# Nanobody variants against an ArsR family regulator

The starting nanobody sat across a patch of helix and loop on its target, an ArsR family transcriptional regulator from the Terrabacteria group. Nothing here was measured in an experiment: the structures and the effects on binding are all computed predictions.

Target sequence: MVEDQVLDRAYAALADPTRRWVLETLRGGDARITDLAAPLPMTFAGVSRHVGVLESAGLVRREVRGREHWLSLQPDGLAMAQRWIDEQTDFWSTRADALEARLRRTGRGERSDGKSARGRTP

Starting nanobody: AVQLQASGGGFVQPGGSLRLSCAASGFKIYYWAIGWFRQAPGKEREFVSAISVPPDTALYADSVKGRFTISRDNSKNTVYLQMNSLRAEDTATYYCARLIIFMPDGSGWETEADVWGQGTQVTVSS

Co-folded model of the target and the binder:
Amino acid sequence: MVEDQVLDRAYAALADPTRRWVLETLRGGDARITDLAAPLPMTFAGVSRHVGVLESAGLVRREVRGREHWLSLQPDGLAMAQRWIDEQTDFWSTRADALEARLRRTGRGERSDGKSARGRTP
Amino acid sequence: AVQLQASGGGFVQPGGSLRLSCAASGFKIYYWAIGWFRQAPGKEREFVSAISVPPDTALYADSVKGRFTISRDNSKNTVYLQMNSLRAEDTATYYCARLIIFMPDGSGWETEADVWGQGTQVTVSS
Repeated sequence: MVEDQVLDRAYAALADPTRRWVLETLRGGDARITDLAAPLPMTFAGVSRHVGVLESAGLVRREVRGREHWLSLQPDGLAMAQRWIDEQTDFWSTRADALEARLRRTGRGERSDGKSARGRTP
Repeated sequence: AVQLQASGGGFVQPGGSLRLSCAASGFKIYYWAIGWFRQAPGKEREFVSAISVPPDTALYADSVKGRFTISRDNSKNTVYLQMNSLRAEDTATYYCARLIIFMPDGSGWETEADVWGQGTQVTVSS
């Protein structure tokens, strides 16, 4: 199925620390591929292979500006992978919530959750 | 302010060990390669070791291979240099630096730093 292939490529692309570093770095803005390559411990050919895996998975897109190749995050590139994870965690949480409700009767507390921001500098 | 602080130097006998620390503030070391350099009196500053961004590849000068180990702890925002089997010729002021270039260049490596820490003195003597 086409959706299964897209999902497989996304998770395979994420299962590498260098590719995750590239994605996290791009959260700070678009970057020239040569600038991304500068701190990486590999040849430009090695960097190009990693970029290709990210492109094939739909996680980044490349734009050619003159002789420069710029890389940016694909806005919805993680959507299918995220949906699959959400479906699993909803199932898991529904079972946990049902058990918790059985163990608790009254006086429910509320949870404040302000911890989804990411802090980094380029 | 972007800062690096090197510490852990001291006096040690030949064959001894020290661990240097390079604590970063104002930036996350996760995004940067970090290097160690040293300078003995009257000599040029020389490369000792560096650790890349993920996958955290380590590089060592030939003079320290097998004796020194570089490592990174992102949760403490600190890079370490474990120095074992110290020799008199390891005596120097040691500096850590944030590298903007850390990549292969022919049969070697090219490094370029943009932020330097204050040095920490290592003295190896009988």

Residues are numbered sequentially along each chain, not by an antibody scheme. The site had a helical face, carrying target P17, T18, R20, W21, E24 and T25, and a neighbouring stretch that ran from helical A38 into the loop residues P39, L40, P41 and M42.

In the binder's CDR1, Y30 lay against target W21 and E24, with a backbone hydrogen bond to W21, and Y31 also met E24. In CDR2, V53 spanned target W21, P39 and L40, while P54 rested on target P17 and W21 and made a backbone hydrogen bond to T18. Binder S52, P55 and T57 gathered around target P41. In CDR3, F102 formed a backbone-to-backbone hydrogen bond with target A38. Binder M103 also touched that alanine, P104 met target P41 and M42, and W109 leaned on target P41.

## CDR1, CDR2 and the surface around target W21

V53A+P54M was expected to reduce affinity sharply relative to the start. The variant could not be placed reliably on the target, so its contacts were unknown. Alanine offers less surface than the valine that had bridged target W21, P39 and L40, and methionine trades the rigid proline ring beside target P17 and W21 for a flexible chain. Either swap could have been responsible. The start remained the incumbent, the best design so far and the base for the next variant.

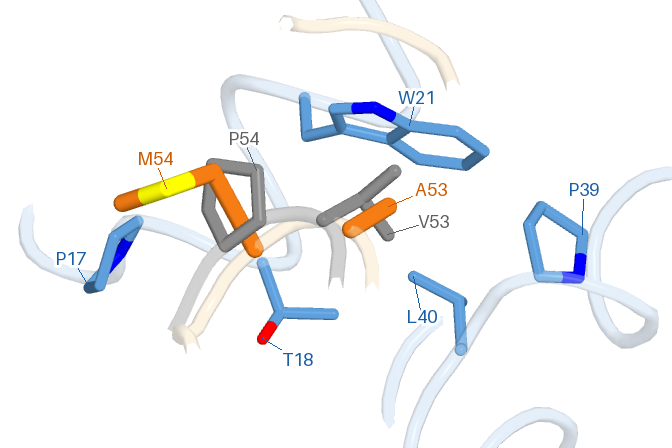
V53A+P54M near target P17, T18, W21, P39 and L40, with old side chains in gray, new ones in orange and target residues in blue. Throughout, dashed lines are the polar contacts of just the one model drawn; the text follows the consensus of the predictions, so the two can differ.

For Y30I+V53Y, the prediction was a large reduction in affinity. The pair removed the aromatic ring lying against target W21 and E24 and put a bulky one where the small binder V53 had fitted. No dependable pose emerged. Lost packing at one position and crowding at the other were both plausible, but could not be separated.

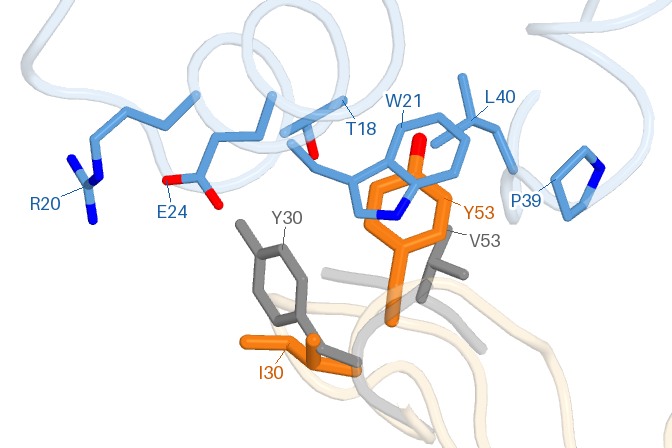
Y30I+V53Y laid onto the incumbent's pose, with target T18, R20, W21, E24, P39 and L40.

Y31F+F102V was expected to enhance affinity, and it became the incumbent. Binder F31 kept the tyrosine's contact with target E24 and also reached T25. V102 retained the hydrogen bond to target A38, which runs between backbones and needs no aromatic side chain. Elsewhere, binder P55 and W109 lost contact with target P41, and P104 with target M42. The wider contact along the helix may have helped, but neither swap could be credited alone.

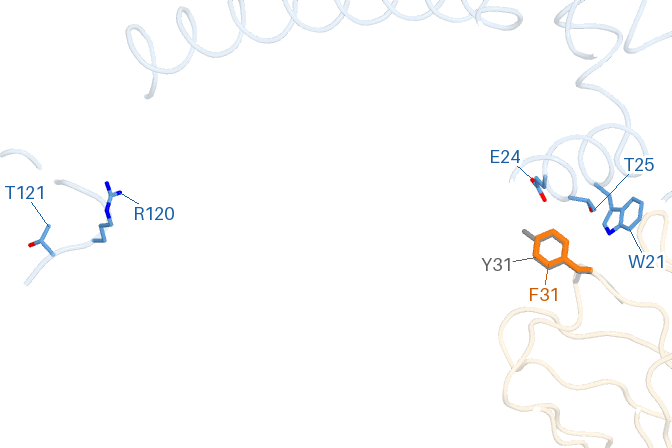
The Y31F swap, with target residues including W21, E24 and T25.

F31D+T57E was predicted to reduce affinity greatly against this new incumbent, and was dropped. Binder F31 had covered target E24 and T25, and T57 had touched target P41, whereas the variant had no well-defined placement. Aspartate might be repelled by target E24, and glutamate is a poor partner for a nonpolar proline ring, so either acid could have done the damage.

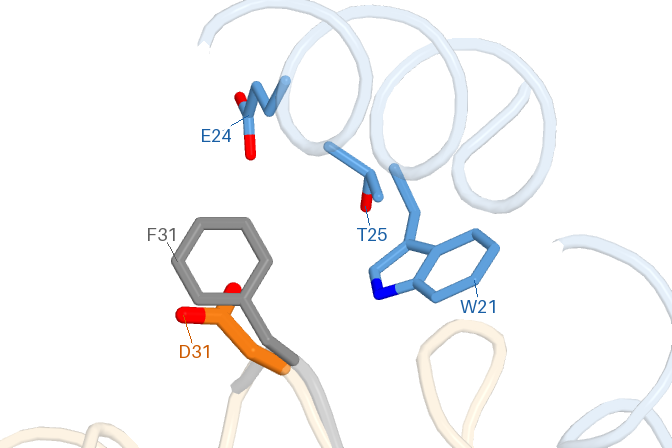
F31D superimposed on the incumbent's pose, beside target W21, E24 and T25.

With P54S alone, expected affinity fell steeply. The proline had nestled against target P17 and W21 while its backbone bonded to T18, and the serine variant gave no trustworthy complex. Serine has the same backbone carbonyl, so the likelier losses were the ring's nonpolar surface and its restraint on the shape of CDR2.

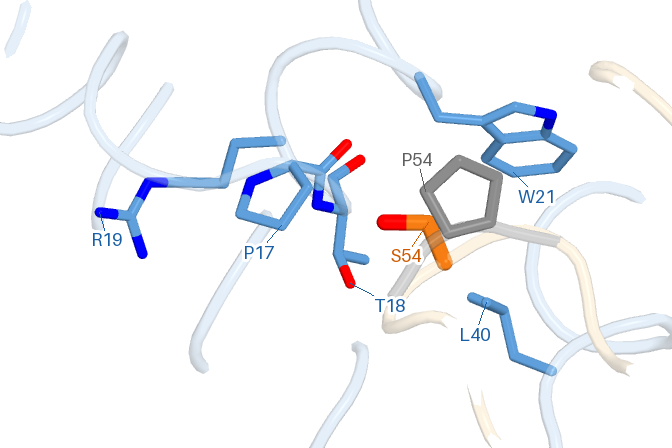
P54S laid onto the incumbent's pose, among target P17, T18, R19, W21 and L40.

Next door, P55F was also expected to reduce affinity severely. Binder P55 only grazed target P17 and T18 in the incumbent, yet with phenylalanine the binding arrangement became uncertain. Such light contact did not explain the size of the effect. This proline may have served mainly to shape the CDR2 turn.

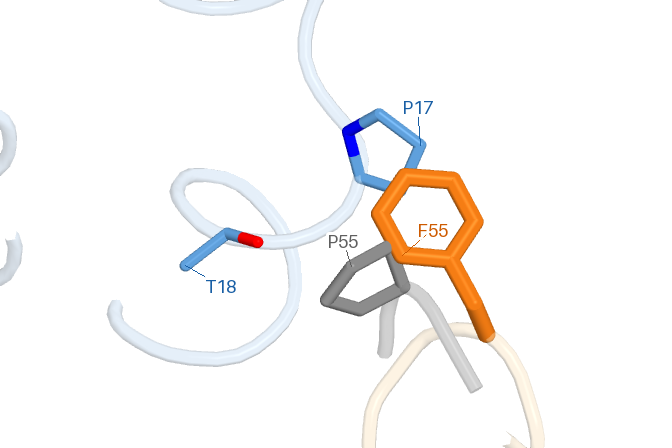
P55F next to target P17 and T18.

P54F brought a large predicted reduction in affinity. Phenylalanine might seem a natural partner for target W21, but no reliable pose replaced the proline's fit against target P17, T18 and W21. Small polar and large nonpolar replacements had now both fared badly, suggesting that the position depended on proline's compact shape and constrained backbone.

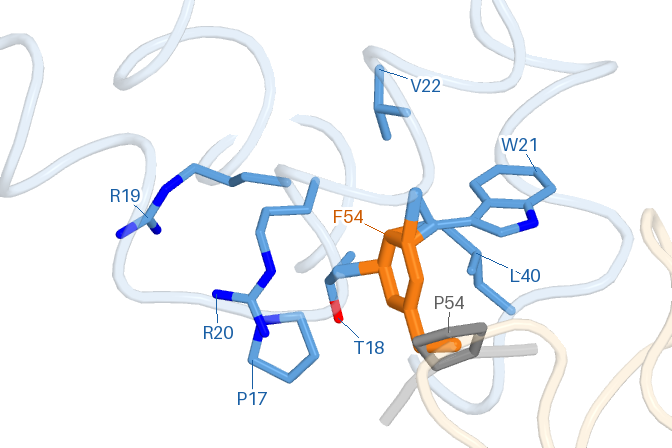
P54F amid target residues P17 through V22 and L40.

Y30D was expected to reduce affinity heavily, leaving Y31F+F102V as the incumbent. The tyrosine had lain across target W21 and E24, and the aspartate variant could not be positioned with confidence. A short carboxylate offers little surface to a tryptophan and would put negative charge near a glutamate, both of which probably counted against it.

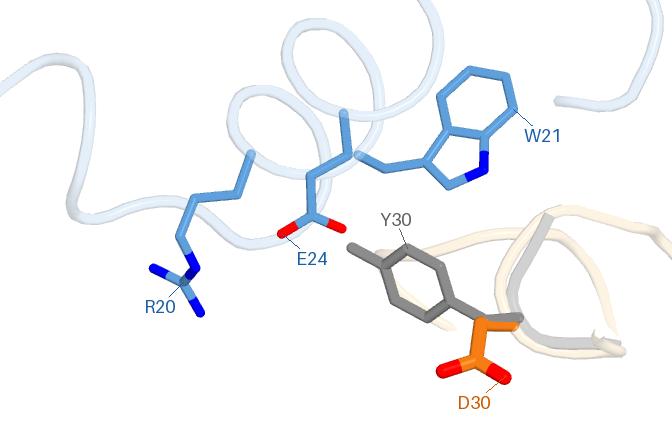
Y30D overlaid on the incumbent's pose, with target R20, W21 and E24.

## The flanks at target A38 and E24

I101K, in CDR3, was expected to enhance affinity and was carried forward. Lysine, like the isoleucine before it, only brushed target A38, although binder P104 regained its contact with target M42. No salt bridge appeared, and the contacts did not clearly explain the gain. A charged, flexible side chain may have suited this peripheral position or let the loop settle differently.

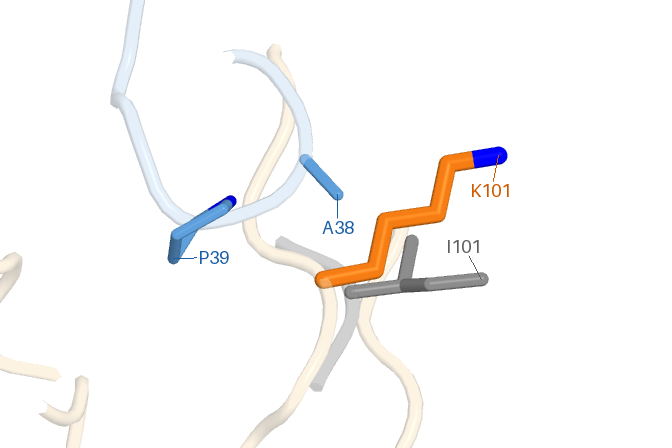
I101K alongside target A38 and P39.

Y30F left predicted affinity essentially unchanged, so the incumbent kept its tyrosine. In that design, Y30 had a hydrogen bond to target E24. F30 lacked this bond but made a backbone hydrogen bond to target W21 and stayed against both W21 and E24, while binder P104 slipped off target M42. Set beside Y30D, the result suggested that the aromatic ring mattered more than its hydroxyl.

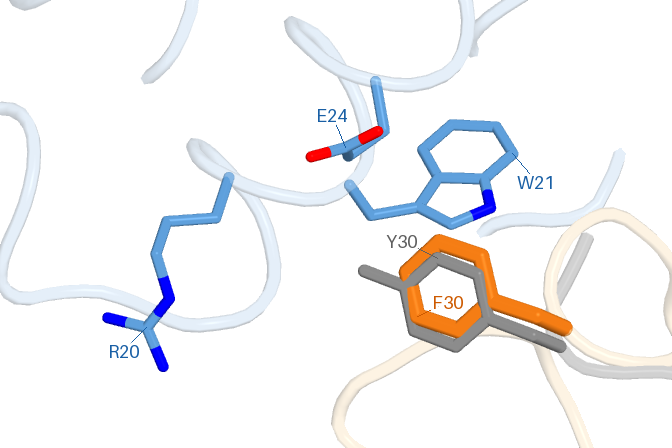
Y30F with target R20, W21 and E24.

## The CDR2 turn and CDR3 along the target loop

For P55N, affinity was expected to drop sharply. The proline again had only glancing contact with target P17 and T18, and its replacement yielded no credible pose. Asparagine is common in turns, yet it fared badly just as phenylalanine had. That supported the inference that P55 held CDR2 in a shape its neighbours needed.

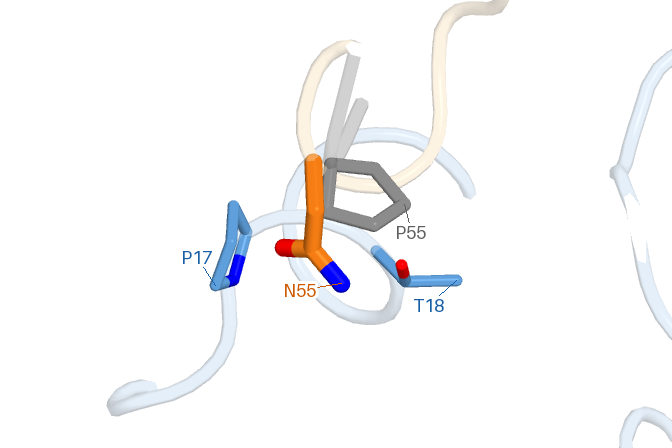
P55N placed on the incumbent's pose, near target P17 and T18.

V53I+P104W was predicted to reduce affinity by a wide margin and was set aside. Binder I53 still met target W21 and L40 but lost the valine's contact with P39. W104 found no consistent partner on the target, where the proline had touched P41 and M42. Both swaps thus gave up contact with the target loop despite adding bulk, and their shares of the loss were unresolved.

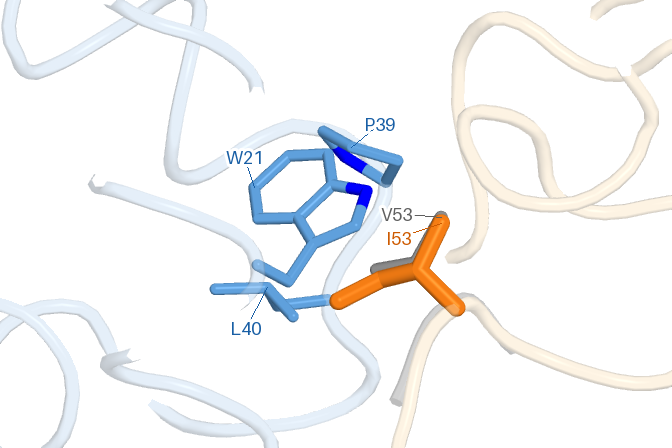
The V53I swap beside target W21, P39 and L40.

V102Y made no appreciable difference to expected affinity, and valine stayed. The tyrosine preserved the backbone bond to target A38 and added packing against L40, P41 and M42, while binder W109 picked up target P39. However, binder P104 lost its hold on target P41 and M42. The new ring appeared to take over surface that was already covered, which may be why the changes cancelled.

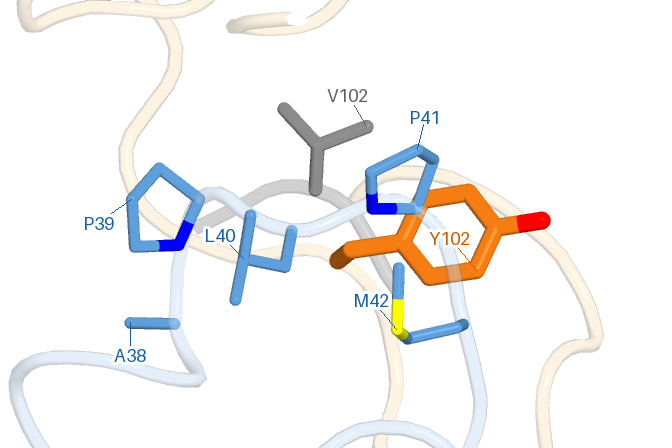
V102Y along target A38, P39, L40, P41 and M42.

I100M was expected to enhance affinity, making this variant the incumbent. Both isoleucine and methionine had only marginal contact with target A38 and P39, and no contacts changed elsewhere. The interface therefore offered no explanation. An effect on the internal packing of CDR3 was possible but unproven.

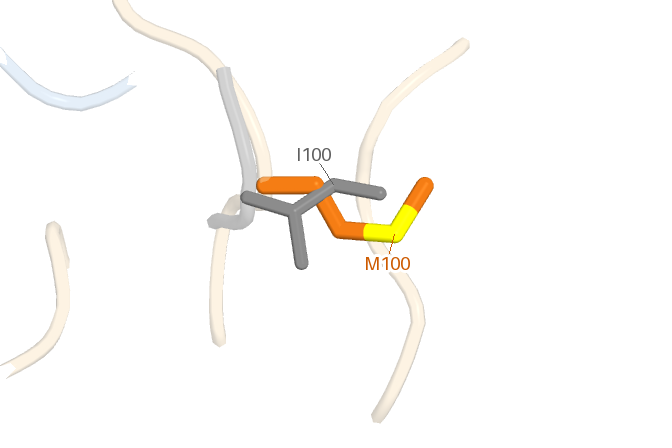
I100M, with no target residue near enough to be drawn.

V53I, now on its own, was predicted to reduce affinity and was not kept. Isoleucine touched target W21, P39 and L40 just as valine had, and binder V102 gained contact with target P39. Lost contacts could not account for the outcome. More likely the space between target helix and loop fitted valine closely, and an extra methylene group strained that fit.

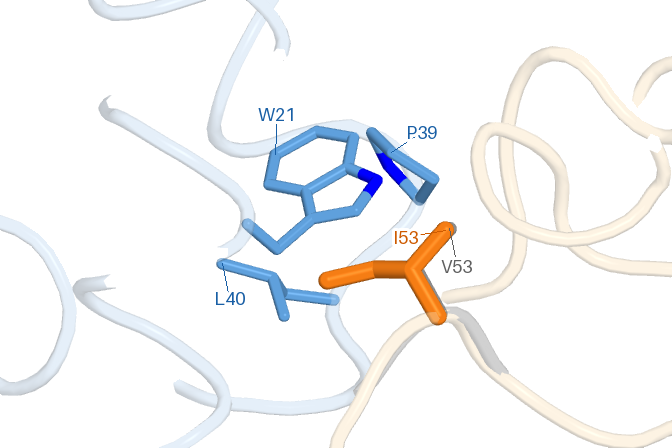
V53I among target W21, P39 and L40.

V102F, which restored the starting residue, was expected to enhance affinity and joined the incumbent. Phenylalanine kept the backbone bond to target A38 and added packing across P39, L40 and P41. Binder V53 also gained a backbone-to-backbone hydrogen bond with target P39, so CDR2 and CDR3 both bonded to this stretch of main chain. The nonpolar ring seemed well matched to the prolines and leucine. Tyrosine had sat differently and brought no gain, though it was tried before I100M, so its hydroxyl was not necessarily the cause.

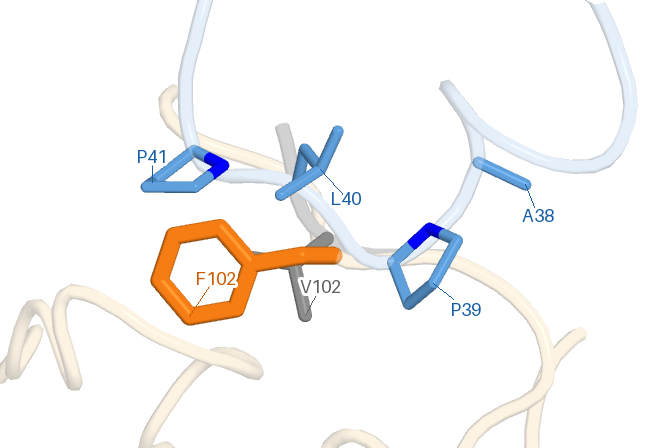
V102F against target A38, P39, L40 and P41.

## CDR1 at target E24 and T25

F31Y was expected to leave affinity about the same, and the incumbent retained phenylalanine. Both rings lay against target E24 and T25, so the hydroxyl appeared to matter little here. This also cautioned against crediting Y31F for the earlier gain from Y31F+F102V. Reversing one of those swaps had now been neutral and reversing the other favorable, which suggested that their effects depended on the surrounding sequence.

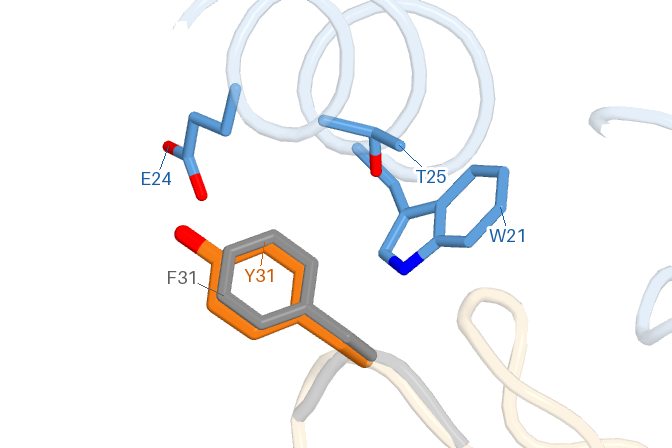
F31Y beside target W21, E24 and T25.

## The whole interface

The best design overall was Y31F+I100M+I101K, with binder position 102 back at phenylalanine. It was expected to enhance affinity greatly over the start, and its interface was modelled with confidence.

Final nanobody: AVQLQASGGGFVQPGGSLRLSCAASGFKIYFWAIGWFRQAPGKEREFVSAISVPPDTALYADSVKGRFTISRDNSKNTVYLQMNSLRAEDTATYYCARLMKFMPDGSGWETEADVWGQGTQVTVSS

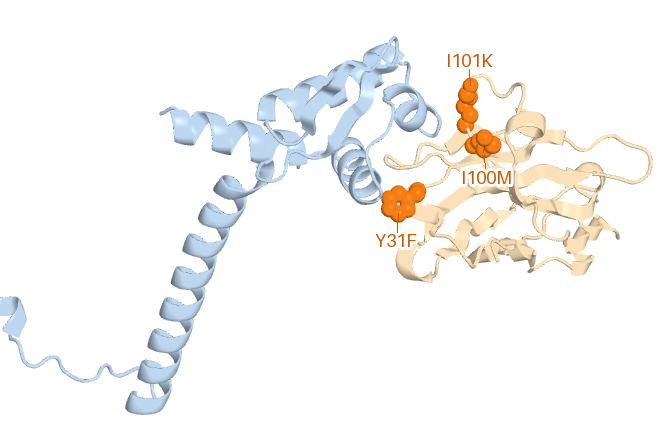
The whole final complex, with the target in pale blue, the binder in pale orange and side chains that differ from the start as orange spheres.

For this target, the predictions favored a binder that covered W21 and the P39 to P41 loop with closely fitted nonpolar side chains, supported by backbone hydrogen bonds to target T18, W21, A38 and P39. CDR2 formed the centre. It did best with valine at 53 between helix and loop, proline at 54 against target P17 and W21, and proline at 55, probably to hold the turn. Binder S52 and T57 flanked target P41, though neither was varied alone.

On either side, the predictions favored aromatic rings: tyrosine or phenylalanine at binder 30 and 31 over target W21, E24 and T25, and phenylalanine at binder 102 along the target loop. Methionine at binder 100 and lysine at 101 were preferred to isoleucine, for reasons the contacts left open.

They argued against replacing either CDR2 proline, enlarging V53 even modestly, or exchanging a CDR1 ring for an acid near target E24. Alanine at binder 53, glutamate at 57 and tryptophan at 104 were also suspect, but appeared only in paired swaps.